# Designing a minibinder against TsaE

The binder covered a patch of short helices and loops on TsaE, a tRNA threonylcarbamoyladenosine biosynthesis protein from Alphaproteobacteria. There, prolines, leucines, a methionine and a tryptophan lay among acidic side chains and arginines. All structures and binding effects described here came from computational prediction, not from experiments.

Target sequence: MTVIELHDEAATAAFATRLARLARRGDVIALKGELGAGKTSFARAFIRARAGRQEEVPSPTFTLVQTYEMPELTIWHFDGFRLRDPEEGWELGIEDAFRDGVSLVEWPERFGPLIPMRRLQITLEHVGSPGAAPEARRAIIDAGPQWADRLAMLAEA

Starting binder: DEELREILRALAAIRSRDEAREVLRRLERAFEERGGSSRERFRGVFEFPFTFEQLMRIARAHLRSLQ

Here is the predicted structure of the unmutated complex.
């Protein structure tokens, strides 16, 4: 388990950008954190970095899913906050997303066992110290061995 | 009961096709032992309670997605 300190919003965006460059077809990136922790902002930076353009990335809280098509892959952005039943994931295309795309999944716990163990899990937490910027975050990373080399590359940057 | 909890933990921890097949086999056996028509729901460690049919569908999806 790796912890990364993100001292401001730009640091969070830079981290999301580096991760986006390492993402591969079939990756599932689970974004945990409380409401307002920055999950959608992280996803936006990730999507913009991979697309190479300033995508308007609205929160999919009500639509549950948004897709962003690129020449080599599609990014699927899920938000489970309002999911009533994890089985709704099938209708949202989650099986296709996890097989063929790169998936960013906010509130992954709401999808339950549909989230594969090969996921990269990032938990965003506020840094509560008095000297920290309000936008400061701590990213707690939990991933299996298939991510080890890529996590090492992220840490070196 | 305890067997089902173990199966649900295994479902949550699938990393390979062999594991997905084994979880599916265990779910199918448990379903048949209950007459092949049970609508009983099981939560285990999940936030949502699932039927056997839902759990088997999830296990099959993992099997299809693993290489």
């Amino acid at each position: 388990m790796t912890v990364i300190e993100l001292h401001d919003e730009a640091a969070t965006a830079a981290f999301a950008t580096r991760l986006a460059r390492l993402a591969r077809r079939g990756d599932v990136i689970a974004l945990k954190g409380e409401l307002g922790a920055g999950k959608t902002s992280f996803a936006r930076a990730f999507i913009r970095a991979r697309a190479g353009r300033q995508e308007e990335v609205p929160s999919p809280t009500f639509t549950l899913v948004q897709t962003y098509e690129m020449p080599e892959l599609t990014i699927w952005h899920f938000d489970g906050f309002r999911l009533r039943d994890p089985e709704e994931g099938w209708e949202l295309g989650i099986e296709d997303a996890f097989r063929d795309g790169v998936s960013l999944v906010e509130w992954p716990e709401r999808f339950g066992p549909l989230i594969p163990m090969r996921r990269l899990q990032i938990t965003l937490e506020h840094v509560g110290s008095p000297g920290a910027a309000p936008e400061a975050r701590r990213a707690i990373i939990d991933a299996g061995p298939q991510w080890a080399d890529r996590l090492a590359m992220l840490a070196e940057a | 009961d305890e067997e089902l909890r173990e199966i649900l933990r295994a479902l949550a921890a699938i990393r390979s096709r062999d594991e997905a097949r084994e979880v599916l086999r265990r779910l199918e056996r448990a379903f048949e032992e209950r007459g092949g028509s049970s609508r009983e729901r099981f939560r285990g460690v999940f936030e949502f309670p699932f039927t056997f049919e839902q759990l088997m569908r999830i296990a099959r999806a993992h099997l299809r997605s693993l290489q």

The binder had 67 residues, so every higher residue number below belongs to the target. Each candidate was built from, and compared with, the best design so far, called the incumbent.

## 1. p.Ala61Gly

Ala61, in the binder's third helix, rested against target Trp90. Replacing it with glycine increased predicted affinity, and the change was kept. Gly61 made no steady contact, but binder Gln54 moved from Glu87 to Trp90, and Arg57 switched its salt bridge from Glu87 to Glu95. Removing the methyl group may have let the helix settle differently around the tryptophan.

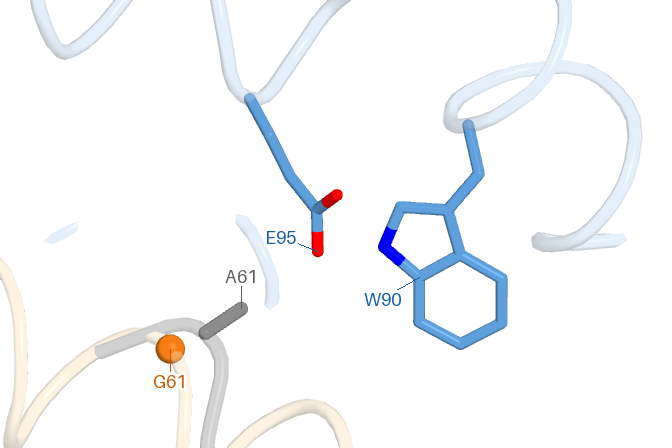
p.Ala61Gly near Trp90 and Glu95, with the old side chain gray, the new residue orange and target residues blue. Only one of the repeated predictions is pictured each time, with dashes for its possible hydrogen bonds; the description keeps to bonds found in a majority of the models.

## 2. p.Phe48Tyr

In the incumbent, the binder's loop residue Phe48 packed against target Arg84. With tyrosine, computed binding went down. The new ring lay on Asp85 and Pro86, while binder Glu47 lost its salt bridge to Arg110 and Gln54 left Trp90. Accommodating the hydroxyl probably disturbed these neighbors.

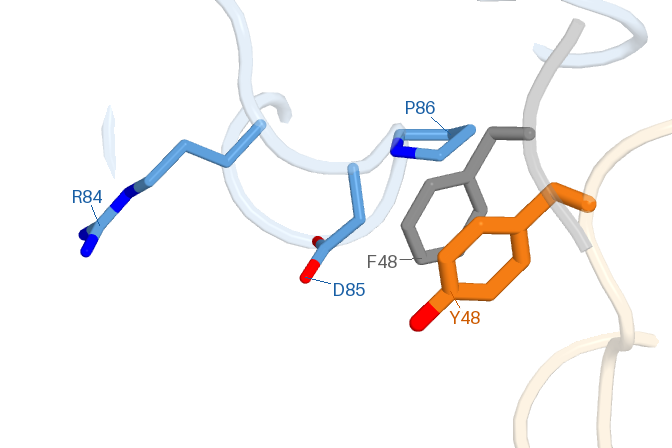
p.Phe48Tyr beside Arg84, Asp85 and Pro86.

## 3. p.Arg15Tyr + p.Phe48Ile + p.Phe52Leu

Binder Arg15, in a loop, touched target Met117, Phe48 touched Arg84, and Phe52 in the third helix had no steady partner. The candidate was far superior by the score and became the incumbent.

Tyr15 stayed on Met117, Ile48 packed against Leu83 and Asp85, and Leu52 made no steady contact. Binder Gln54 gained a hydrogen bond to Asp85 and packing on Pro86. A smaller, branched side chain at 48 may have fitted the target loop better, although this candidate alone could not apportion the credit.

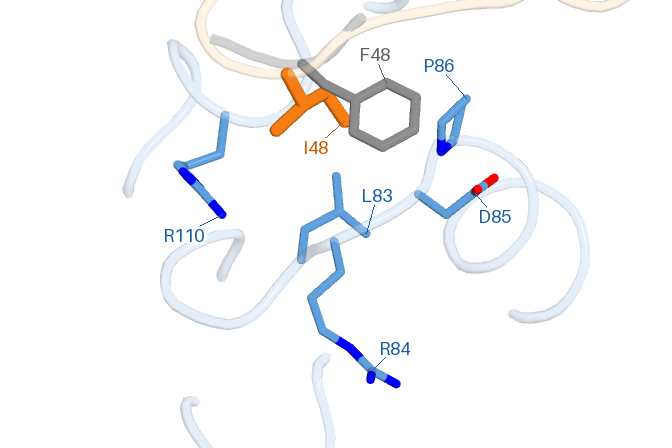
p.Phe48Ile with Leu83, Arg84, Asp85, Pro86 and Arg110.

## 4. p.Arg41Gln + p.Glu47Ser + p.Phe50Trp

Among these binder loop residues, Arg41 formed a salt bridge with Asp85, Glu47 paired with Arg110 beside the like-charged Glu109, and Phe50 contacted Pro86 and Pro113. The predicted effect was strongly negative.

Ser47 hydrogen-bonded to the Glu109 backbone and Trp50 reached additionally to Trp90 and Leu114, but Gln41 had no steady partner and Gln54 lost its bond to Asp85. The lost polar pairings plausibly outweighed the wider packing.

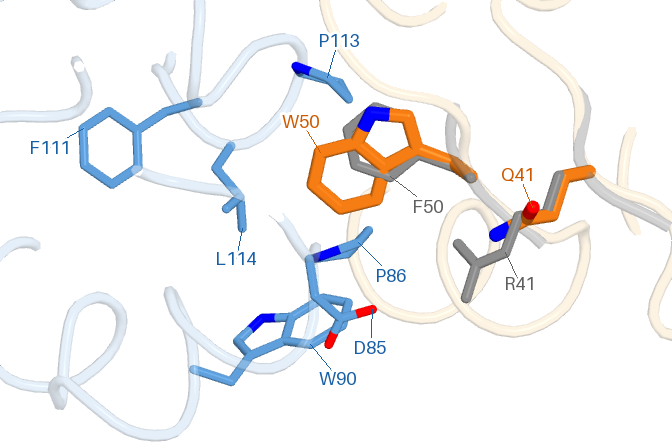
p.Phe50Trp and p.Arg41Gln with Asp85, Pro86, Trp90, Pro113 and Leu114.

## 5. p.Arg64Lys

Near the end of the binder's third helix, Arg64 made a salt bridge to target Glu95. Lysine left predicted affinity essentially unchanged, and the incumbent stayed. Lys64 had no steady contact, suggesting that the bridge contributed little, perhaps because Arg57 also paired with Glu95.

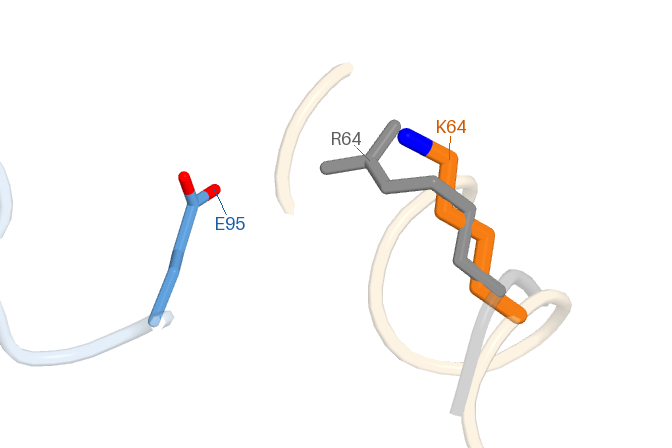
p.Arg64Lys near Glu95.

## 6. p.Gln54Glu

Binder Gln54 hydrogen-bonded to Asp85 and packed against Pro86 and Trp90. Computed binding went down sharply with glutamate. The packing survived, but the hydrogen bond vanished, as did the Arg41 bridge to Asp85. Glutamate matches glutamine in shape, yet it lacks the amide donor and probably repelled the aspartate.

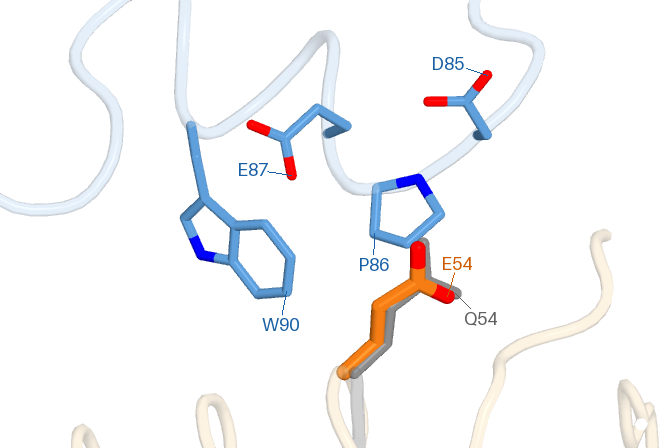
p.Gln54Glu among Asp85, Pro86, Glu87 and Trp90.

## 7. p.Ile14Leu + p.Tyr15Phe + p.Phe50Leu

In the binder's loops, Ile14 grazed Met117, Tyr15 packed against it, and Phe50 lay on Pro86 and Pro113. The combination was computed to be highly unfavorable. No reliable pose emerged, so new contacts could not be read. Aromatic rings stack well on proline, and losing the ring at 50 was one possible cause.

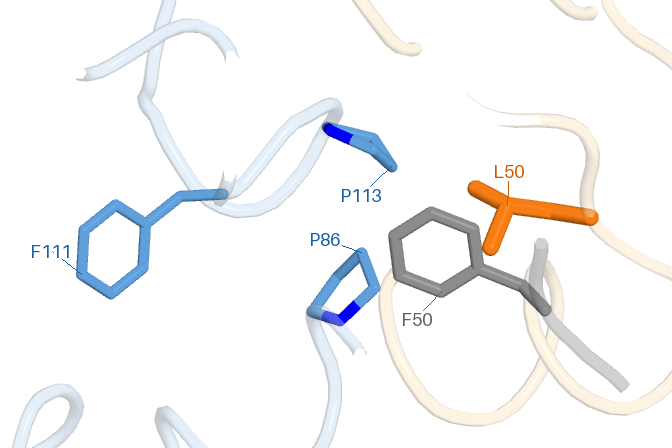
p.Phe50Leu with Pro86, Phe111 and Pro113.

## 8. p.Leu8Gln

Leu8, in the binder's first helix, had no lasting contact with the target. Predicted affinity increased with glutamine, making this the new incumbent. Gln8 made no steady contact either, but binder Arg41 gained a hydrogen bond to the Arg84 backbone, while Glu47 lost its bridge to Arg110. The effect was presumably indirect, and the contacts did not reveal its route.

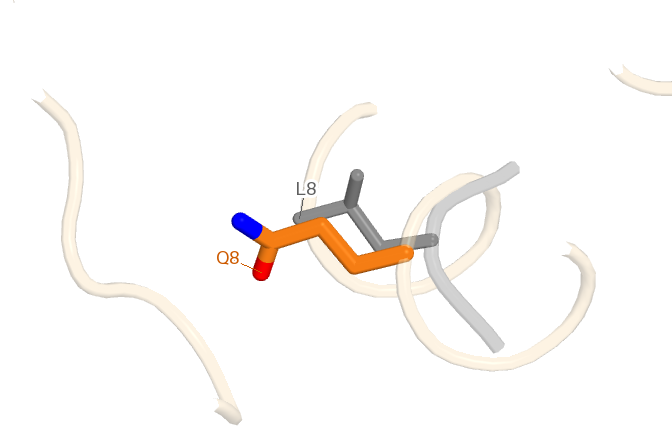
p.Leu8Gln, with no target residue close enough to draw.

## 9. p.Ile58Trp

From the binder's third helix, Ile58 nestled against Trp90, Pro113 and Leu114. Tryptophan proved far inferior by the score. The model could not place the binder with confidence, probably because the indole was too bulky for this hydrophobic site.

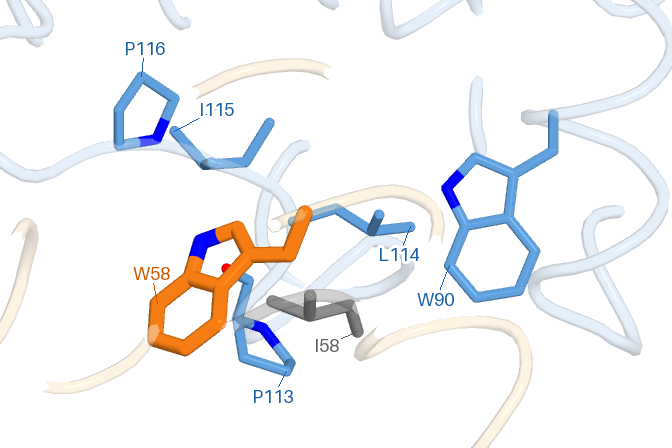
p.Ile58Trp, overlaid on the earlier design's pose, with Trp90, Pro113 and Leu114.

## 10. p.Tyr15Trp

Binder Tyr15 leaned on target Met117. The predicted effect of tryptophan was neutral, so tyrosine was retained. Trp15 kept that contact and extended to Gly144 and Pro145. This site apparently had room for a larger ring but offered no net reward for it.

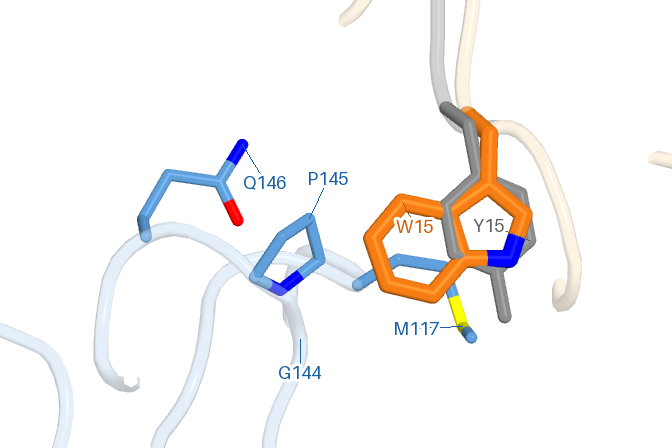
p.Tyr15Trp with Met117, Gly144, Pro145 and Gln146.

## 11. p.Arg41Tyr

Binder Arg41 engaged both the Arg84 backbone and the Asp85 carboxylate. Tyrosine decreased predicted affinity. It packed against Asp85 and hydrogen-bonded to it, but the salt bridge and backbone bond were gone. A neutral hydroxyl seemed only a partial substitute for the charged guanidinium group.

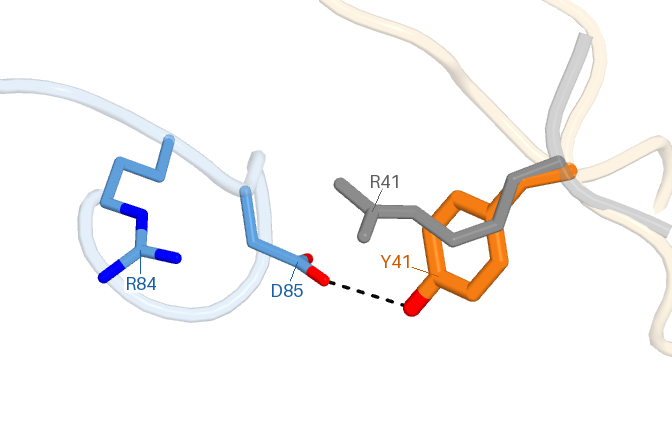
p.Arg41Tyr beside Arg84 and Asp85.

## 12. p.Tyr15Phe

This change removed only the hydroxyl from binder Tyr15, the partner of Met117. Computed binding went down steeply. Phe15 held no steady contact, and Arg41 lost its bond to the Arg84 backbone. Tyrosine and tryptophan both offer longer reach and a polar group, either of which might have helped seat the ring. This change could also have accounted for much of the loss in candidate 7.

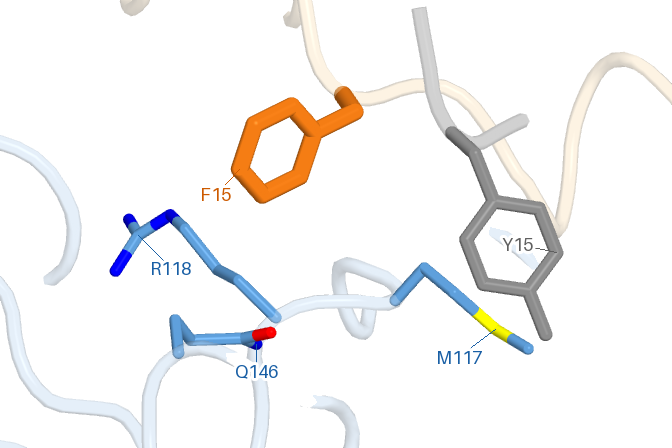
p.Tyr15Phe near Met117, Arg118 and Gln146.

## 13. p.Arg41Lys + p.Gln54Glu + p.Ile58Leu

Binder Arg41 held Arg84 and Asp85, Gln54 bonded to Asp85 beside Pro86 and Trp90, and Ile58 met Trp90, Pro113 and Leu114. Together the changes were computed to be very unfavorable, and the pose was uncertain. Glu54 had already been costly alone, so little could be concluded about Lys41 or Leu58.

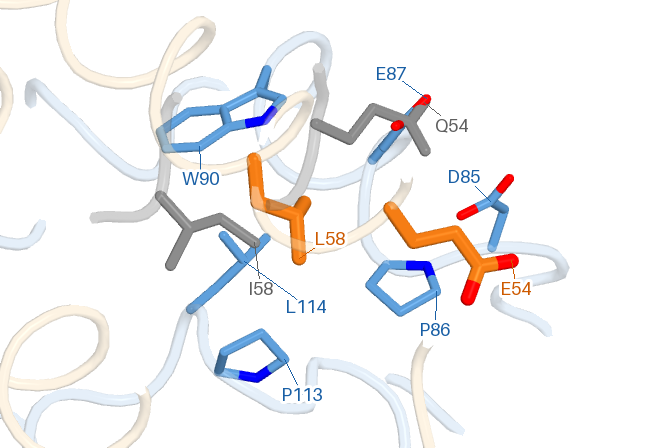
p.Ile58Leu and p.Gln54Glu with Asp85, Pro86, Trp90, Pro113 and Leu114.

## 14. p.Arg41Phe

Phenylalanine replaced the binder arginine that gripped Asp85 and the Arg84 backbone. Predicted affinity decreased greatly. Phe41 only brushed Asp85. The sequence from arginine through tyrosine to phenylalanine suggested that a hydrogen-bond donor mattered here, and that a positively charged one served better.

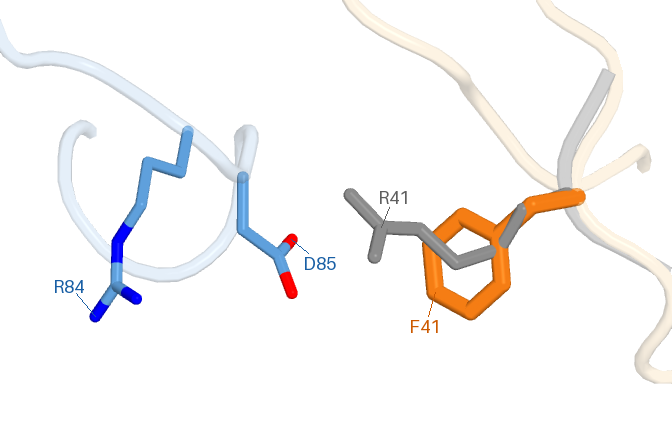
p.Arg41Phe beside Arg84 and Asp85.

## 15. p.Ile48Phe

Binder Ile48 lay along Leu83, Arg84 and Asp85. Restoring the original phenylalanine had a large negative predicted effect. The ring sat on Asp85 and Pro86, Arg41 lost its hold on Arg84 and Asp85, and Leu11 left Pro113. New contacts elsewhere, including Gln54 with Glu87, did not compensate. The ring probably shifted the binder, which supported a role for Ile48 in the gain of candidate 3.

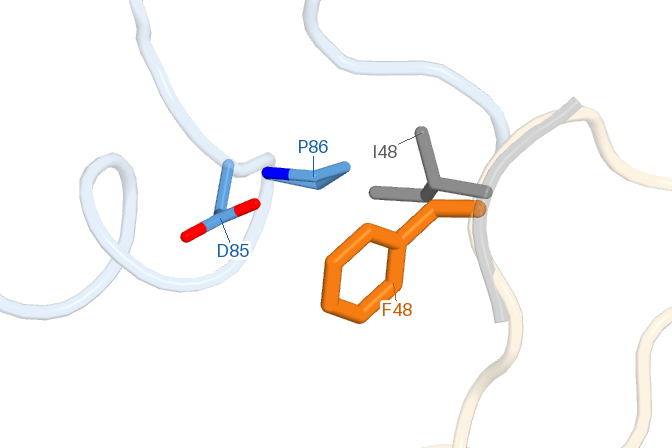
p.Ile48Phe with Asp85 and Pro86, the old binder overlaid on the new pose.

## 16. p.Ala13Ile

Ala13, in the binder's first helix, lay in faint contact with Met117. The isoleucine candidate was inferior by the score. Ile13 did pack against the methionine, so the contacts left the decline unexplained.

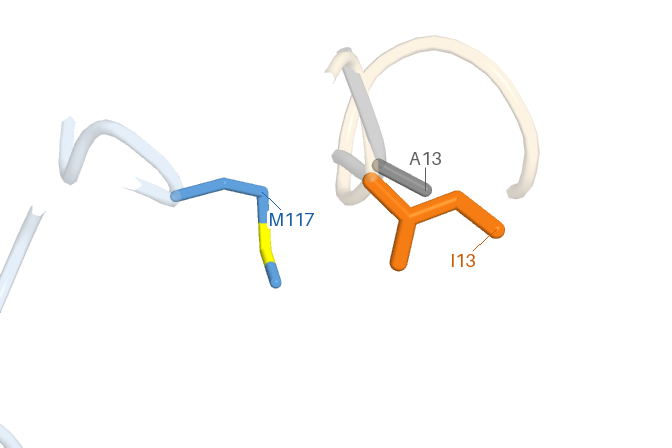
p.Ala13Ile next to Met117.

## 17. p.Glu47Ala + p.Ile58Glu + p.His62Val

Binder Glu47 contacted Glu109 and Arg110, Ile58 met Trp90, Pro113 and Leu114, and His62 hydrogen-bonded to the Pro113 backbone while touching Pro116. Computed binding went far down, with no dependable pose. Placing a carboxylate in the hydrophobic site and removing the histidine's hydrogen bond were both plausible causes, though neither was tested alone.

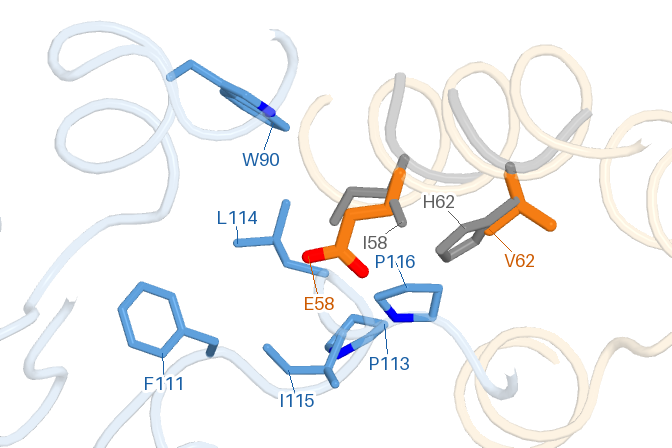
p.Ile58Glu and p.His62Val, overlaid on the earlier design's pose, with Trp90, Pro113, Leu114 and Pro116.

## The resulting design

Candidate 8 was the best overall, carrying p.Leu8Gln + p.Arg15Tyr + p.Phe48Ile + p.Phe52Leu + p.Ala61Gly. It was far superior to the start by the score, and its interface was predicted with confidence.

Final binder: DEELREIQRALAAIYSRDEAREVLRRLERAFEERGGSSRERFRGVFEIPFTLEQLMRIARGHLRSLQ

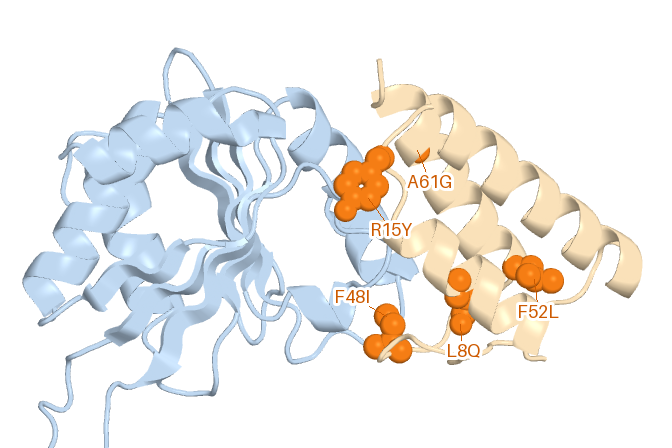
The final complex, with the target pale blue, the binder pale orange and side chains differing from the start as orange spheres.

## What the target asked of a binder

Around target Asp85, the predictions favored hydrogen-bond donors, binder Arg41 and Gln54, with compact Ile48 alongside. On the hydrophobic surface of Pro86, Trp90, Pro113 and Leu114, they favored aliphatic Ile58 and nearby Gly61. Leu11, Phe46, Phe50 and His62 also contacted Pro113, and Arg57 paired with Glu95, though none was varied alone. At Met117, tyrosine or tryptophan suited binder position 15, and away from the interface glutamine was preferred to leucine at 8.

The predictions argued against an acid at 54, aromatic rings at 41 or 48, tryptophan at 58, phenylalanine at 15 and isoleucine at 13. Extra packing did not reliably improve computed binding, whereas the favored designs combined well-fitted hydrophobic side chains with intact polar bonds to Asp85.